# Minibinder variants against a SWIM-type domain-containing protein from Planctomycetaceae bacterium

Target sequence: MNRSVLELHLMGAFNRTRAKQAEVEAKVAAGQCLIDGCTCKPRSRGLCDHHRMLFYYELRHLDTPEERAKFEADQVRDGKILLPGESVKTKRRARSPFTKVG

Starting binder sequence: GAEDLFYRLMAFETNDMALELRFFLGIHREAKRMISSPRKRRRLDRLMREARRLLRRVEERGDVSDRLMEELADIMVDFRRVVSN

Co-folded model of the target and the binder:
């Protein structure tokens, strides 16, 4: 993890809202790529190979390490990619089918 | 024009990285047929050699690492620059 990304992490720049975190957890539990509308299975960082490649393509457009760190932090915060090595708990495994109303 | 080829490349979605790289190579060959500049054609030849190296890593070693994706992204940036003038 480069220094700019570490500094943004320490400042909480990667933190998702509760609603966005729930969306991420739901997509991970369903085995879905985090990108809206994508039908491909994720392989790493919550993204399929195609969208992971596009993420790096967008980073490559940016001229400075600061711009790249900001872009990455924004995508993580917005639930479009996971941090490297991030573990996301799946809610689907925590529910018994016998506890649902109705 | 040749810039439309880049958008076709961006829109091609698959979970098969070898297929994506083979499509990528086809798009580069098509762009080379449309471009007359010797400098741009030499640049396309270099990008195609780099993409073929990546394809071998995928087919022979199953390489779908973030490093491979970063290398492919570099090729995509250069490709867009060649076809966009």
């Amino acid at each position: 993890m480069n220094r700019s990304v570490l500094e943004l992490h320490l400042m909480g720049a990667f933190n998702r809202t509760r609603a966005k975190q729930a969306e991420v957890e739901a997509k991970v539990a369903a085995g879905q790529c985090l990108i809206d509308g994508c039908t491909c299975k994720p392989r790493s960082r919550g993204l399929c190979d195609h969208h992971r490649m596009l993420f790096y393509y967008e980073l490559r457009h940016l001229d400075t390490p600061e711009e790249r760190a900001k872009f990455e932090a924004d995508q993580v915060r917005d639930g479009k990619i996971l941090l490297p090595g991030e573990s996301v708990k799946t809610k689907r495994r925590a529910r018994s089918p016998f506890t649902k109303v109705g | 024009g040749a810039e439309d080829l880049f958008y076709r490349l961006m829109a091609f979605e698959t979970n098969d990285m070898a297929l994506e790289l083979r499509f990528f190579l086809g798009i580069h060959r098509e762009a080379k047929r449309m471009i007359s500049s010797p400098r741009k054609r030499r640049r396309l030849d270099r990008l195609m050699r780099e993409a073929r190296r990546l394809l071998r890593r995928v087919e022979e070693r199953g390489d779908v690492s973030d490093r491979l994706m970063e290398e492919l992204a570099d090729i995509m940036v250069d490709f867009r620059r060649v076809v966009s003038n």

All structures and outcomes here are computer predictions, and real binding may differ.

## The binder's loops and the target's D49 to M53

The first variant combined N15D, E20F and A73G and was predicted to be strongly advantageous. Binder residue 15, in a loop, stayed against target C40 but exchanged a hydrogen bond to the K41 backbone for bonds to the D49 and H50 backbone. A carboxylate plausibly suits this start of a helix, despite D49's like charge. In helix 2, F20 gave up the glutamate's bond to target H50 for a nonpolar contact with M53, which binder M17 now also reached. In helix 4, G73 only grazed target Y56 and Y57, where alanine had rested. Individual contributions could not be separated, and all three replacements were carried forward in the current lead.

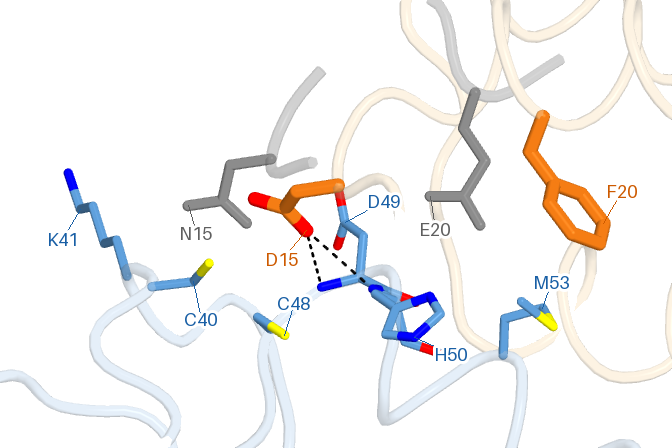
N15D and E20F near target C40, D49, H50 and M53, with old side chains gray, new ones orange and target residues blue. In every panel, a dashed line is a polar contact in that particular model; the discussion ignores those that don't recur across predictions.

M17R, F20A and V64A together were predicted to be severely damaging, and no reliable complex emerged. Binder M17 and F20 had covered target M53, while V64 lay against R43 and D49. Stripping away nonpolar surface and putting a charge beside M53 may have undone this packing.

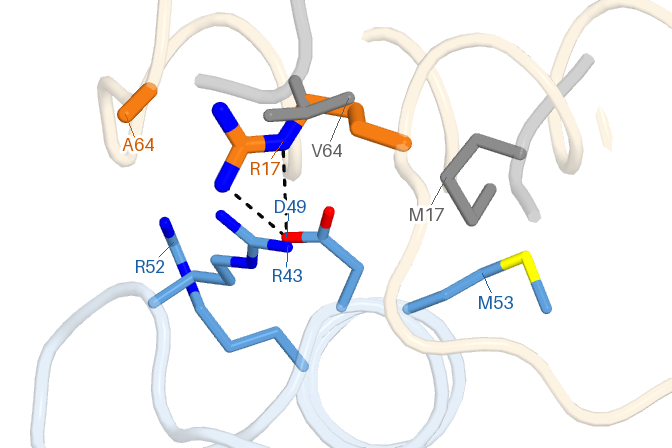
M17R and V64A with target R43, D49, R52 and M53.

The prediction for D15W, V64N and G73K was heavily damaging, with the binder's placement uncertain. Tryptophan could not reproduce the aspartate's bonds to the target backbone, and asparagine made a nonpolar contact polar. Lysine may also have crowded target Y56 and Y57 and faced repulsion from R60.

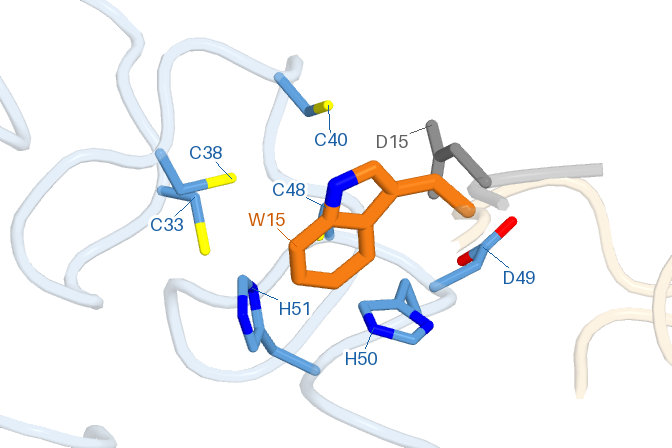
D15W, overlaid on the current lead's pose, near target C40, D49 and H50.

A variant with F6W, V64I and V77I was predicted to be very damaging and gave no dependable binding mode. Binder F6 and V77 had both met target Y57, and V64 had sat beside R43. Each replacement added nonpolar bulk, suggesting that at least one site lacked spare room.

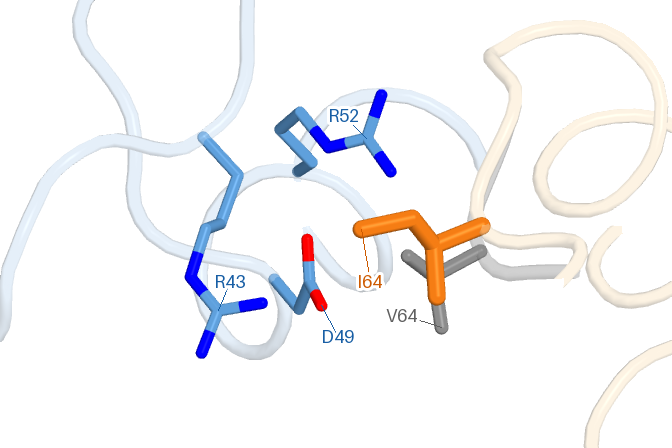
V64I beside target R43, D49 and R52.

Combining T14V, M17N and M69Y was predicted to be highly damaging. The binder shifted, its residue 14 lost a backbone hydrogen bond to target H50, and N17 kept the methionine's contact with D49 but not M53. In helix 4, Y69 still lay against target R52, M53 and Y56, and it now hydrogen-bonded to D49. That bond apparently did not compensate, as binder V64 also left target R43 and D49, and binder R81 lost its salt bridge to D63.

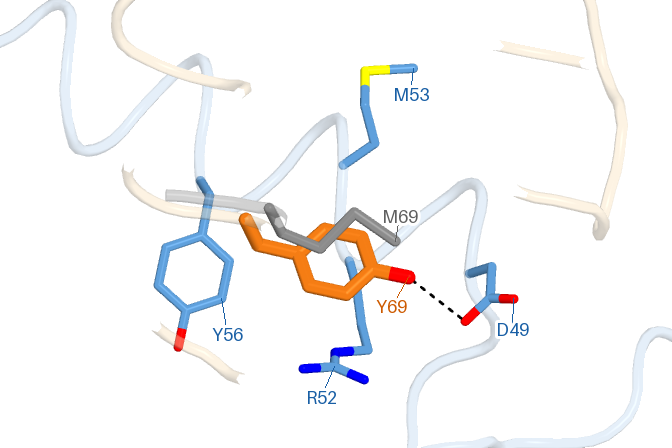
M69Y among target D49, R52, M53 and Y56.

## Helix 4, nearby loops and the target's arginines

F6S, D66R and D74Q were jointly predicted to be severely damaging, leaving the docking unresolved. In the current lead, binder D66 and D74 formed salt bridges with target R52 and R60. The replacements removed both negative charges, put a positive one near R52 and took away the ring that met target Y57. Any of these could have contributed.

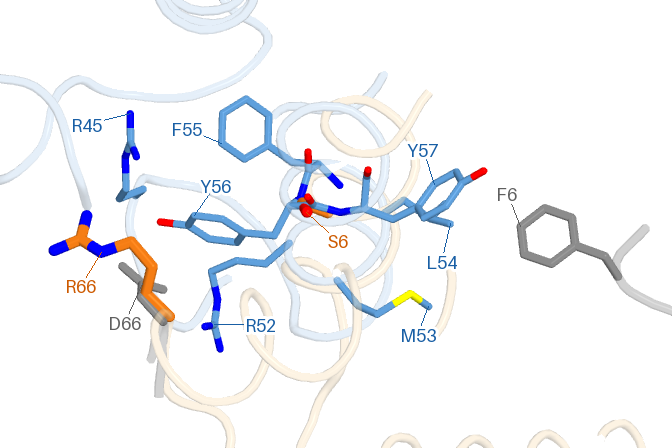
D66R and F6S, overlaid on the current lead's pose, near target R52, Y56 and Y57.

The set T14S, V64I and E70A was predicted to be strongly damaging, with no trustworthy arrangement of the chains. Binder T14 had bonded to target H50 through its backbone, which serine could in principle do too. Alanine shortened the side chain resting on target Y56, and isoleucine again enlarged the one beside R43.

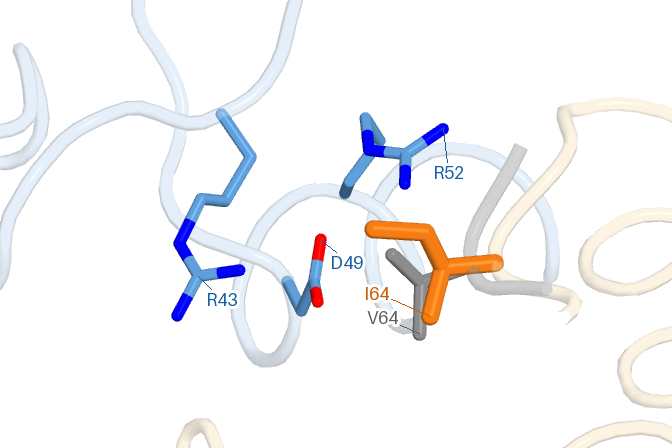
V64I with target R43, D49 and R52.

With V64R, D74W and V77F, the predicted effect was heavily damaging and the complex poorly defined. Arginine brought like charge toward target R43 and R52, and tryptophan removed the acidic partner of R60. Phenylalanine may have been too large for valine's place against target Y57, R60 and H61.

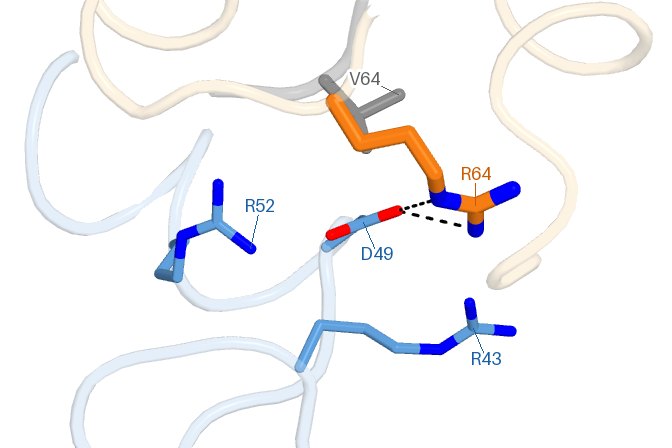
V64R near target R43, D49 and R52.

## The H50 edge and positions outside the interface

T14S, H28L and S84M together were predicted to be advantageous. Binder S14 only brushed target H50, without the threonine's backbone bond, and binder R80 lost its hydrogen bond to Y57. Positions 28 and 84, in helices 2 and 4, had no consistent target contact before or after. The contacts therefore did not explain the gain, though leucine and methionine favor helices and might have steadied the fold. All three replacements joined the current lead. T14S had also appeared in a damaging variant, so its effect alone remained unknown.

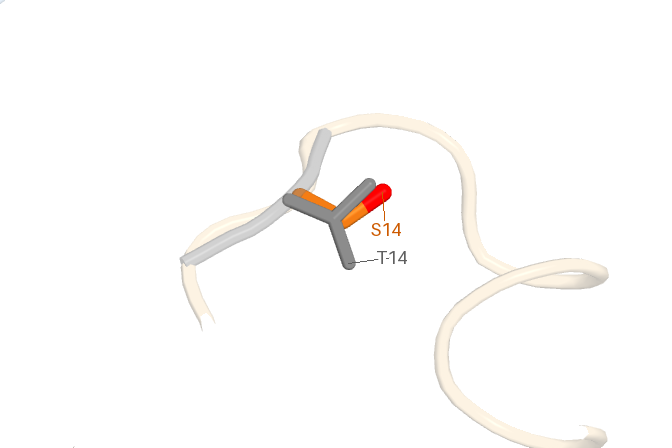
T14S, with no target residue near enough to be drawn.

## Contacts along the target helix from H50 to R60

F20Y, E70D and D74I were predicted to be very damaging in combination. Binder Y20 kept the contact with target M53. I74 still touched target R60 but could not pair with its charge, while D70 took up a salt bridge to R60 and lost the glutamate's contact with Y56. Relocating the ion pair seemingly did not make up for the losses, although the added hydroxyl at position 20 may also have mattered.

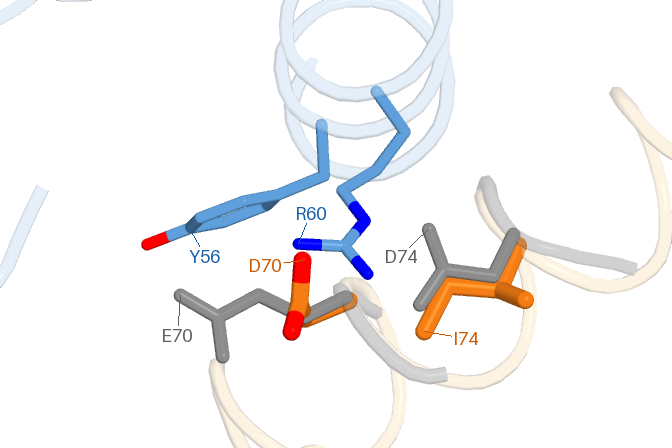
E70D and D74I with target Y56 and R60.

For E13M, E70R and R80K, the prediction was severely damaging, and the binder found no clear position. The original residues had leaned on target H50, Y56 and H61, respectively. Removing two acids and adding an arginine probably made the binder a poorer match for this arginine-rich surface.

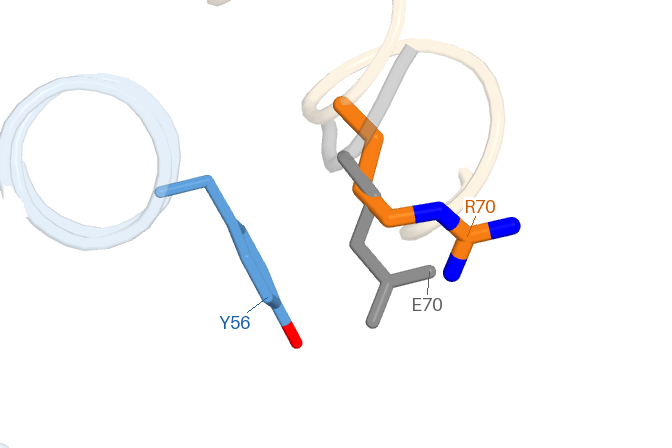
E70R beside target Y56.

A variant carrying E13K, F20Y and L72V was predicted to be strongly damaging. Binder K13 largely lost the glutamate's contact with target H50, and binder R81 no longer paired with D63. Y20 and V72 both still reached target M53, but a more polar ring and a shorter side chain may have covered it less well.

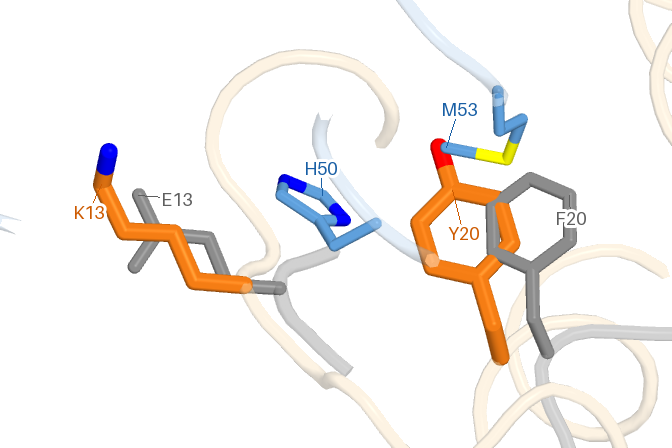
F20Y and E13K with target H50 and M53.

## The two loops and their neighboring helices

E13D, S14T and V64L were predicted to be highly damaging as a group, yielding no convincing complex. Aspartate kept the charge at binder position 13 but may have been too short to reach target H50. Threonine restored the starting residue, while leucine changed the size and branching of the side chain against target R43 and D49.

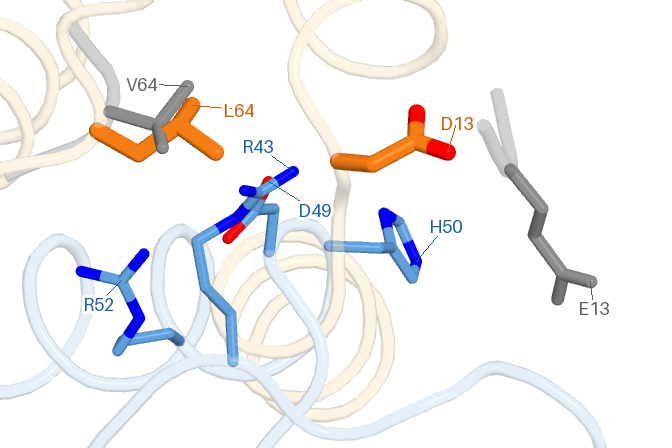
V64L and E13D, overlaid on the current lead's pose, near target R43, D49, H50 and R52.

Introducing F6L, F12Y and L72Q was predicted to be heavily damaging, and the interface could not be reliably modelled. Binder F6 had met target Y57, L72 had met M53, and F12 had only skimmed H50. Losing an aromatic ring and placing a polar amide against methionine were plausible causes.

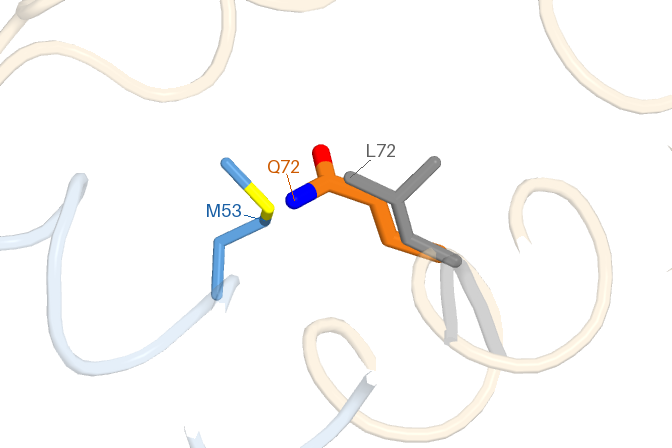
L72Q beside target M53.

The combination of E13D, S65E and G73A was predicted to be severely damaging, with the binder's orientation in doubt. Binder residue 13 was again shortened near target H50, and S65 had made only a glancing contact with R52. Alanine had fitted at position 73 in the starting design, but might now have crowded target Y56 and Y57. The variant did not establish that glycine was required.

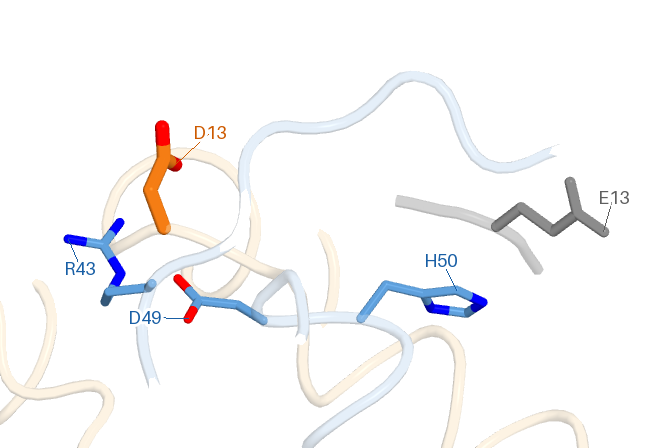
E13D, overlaid on the current lead's pose, near target R43, D49 and H50.

D15M, V64K and R81K together were predicted to be very damaging and produced no credible docking. Methionine lacked the carboxylate that had bonded to the target's D49 and H50 backbone, and K64 put positive charge near target R43 and R52. K81 kept its charge but had less reach than the arginine that had paired with target D63.

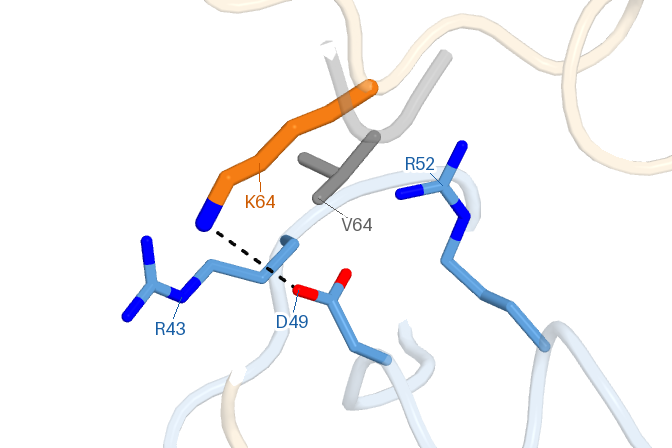
V64K near target R43, D49 and R52.

## What the target favors

The best design carried T14S, N15D, E20F, H28L, A73G and S84M. It was predicted to be strongly advantageous over the start, with a confidently modelled interface.

Final binder sequence: GAEDLFYRLMAFESDDMALFLRFFLGILREAKRMISSPRKRRRLDRLMREARRLLRRVEERGDVSDRLMEELGDIMVDFRRVVMN

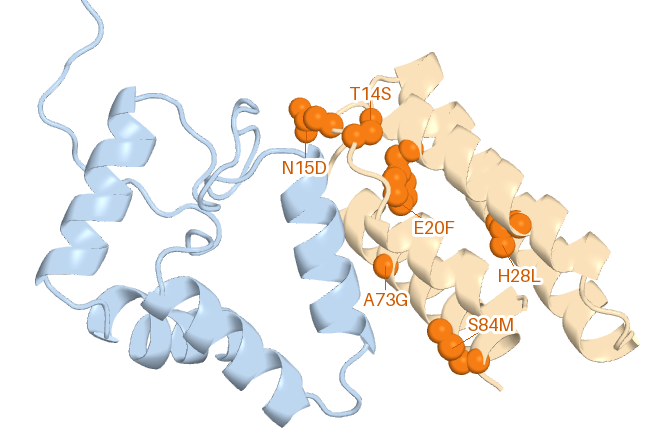
The final complex, with the target pale blue, the binder pale orange and side chains that differ from the start as orange spheres.

The predictions favor nonpolar cover for target M53, supplied by binder M17, F20, M69, L72 and M76, and for target Y57, supplied by binder F6, M10, M76 and V77. They favor acids at binder positions 66 and 74, opposite target R52 and R60, and arginine at 81, opposite target D63. Binder D15 suits the backbone at the start of the target helix, while glutamates at 13 and 70 lie along target H50 and Y56.

Binder position 64 appears to need a compact valine, since every variant that altered it was predicted to be damaging, and position 73 seems best kept small. The predictions argue against positive charge near the target's arginines, polar side chains against M53 and extra bulk at close contacts. Because replacements always came in groups, these preferences for individual positions remain inferences.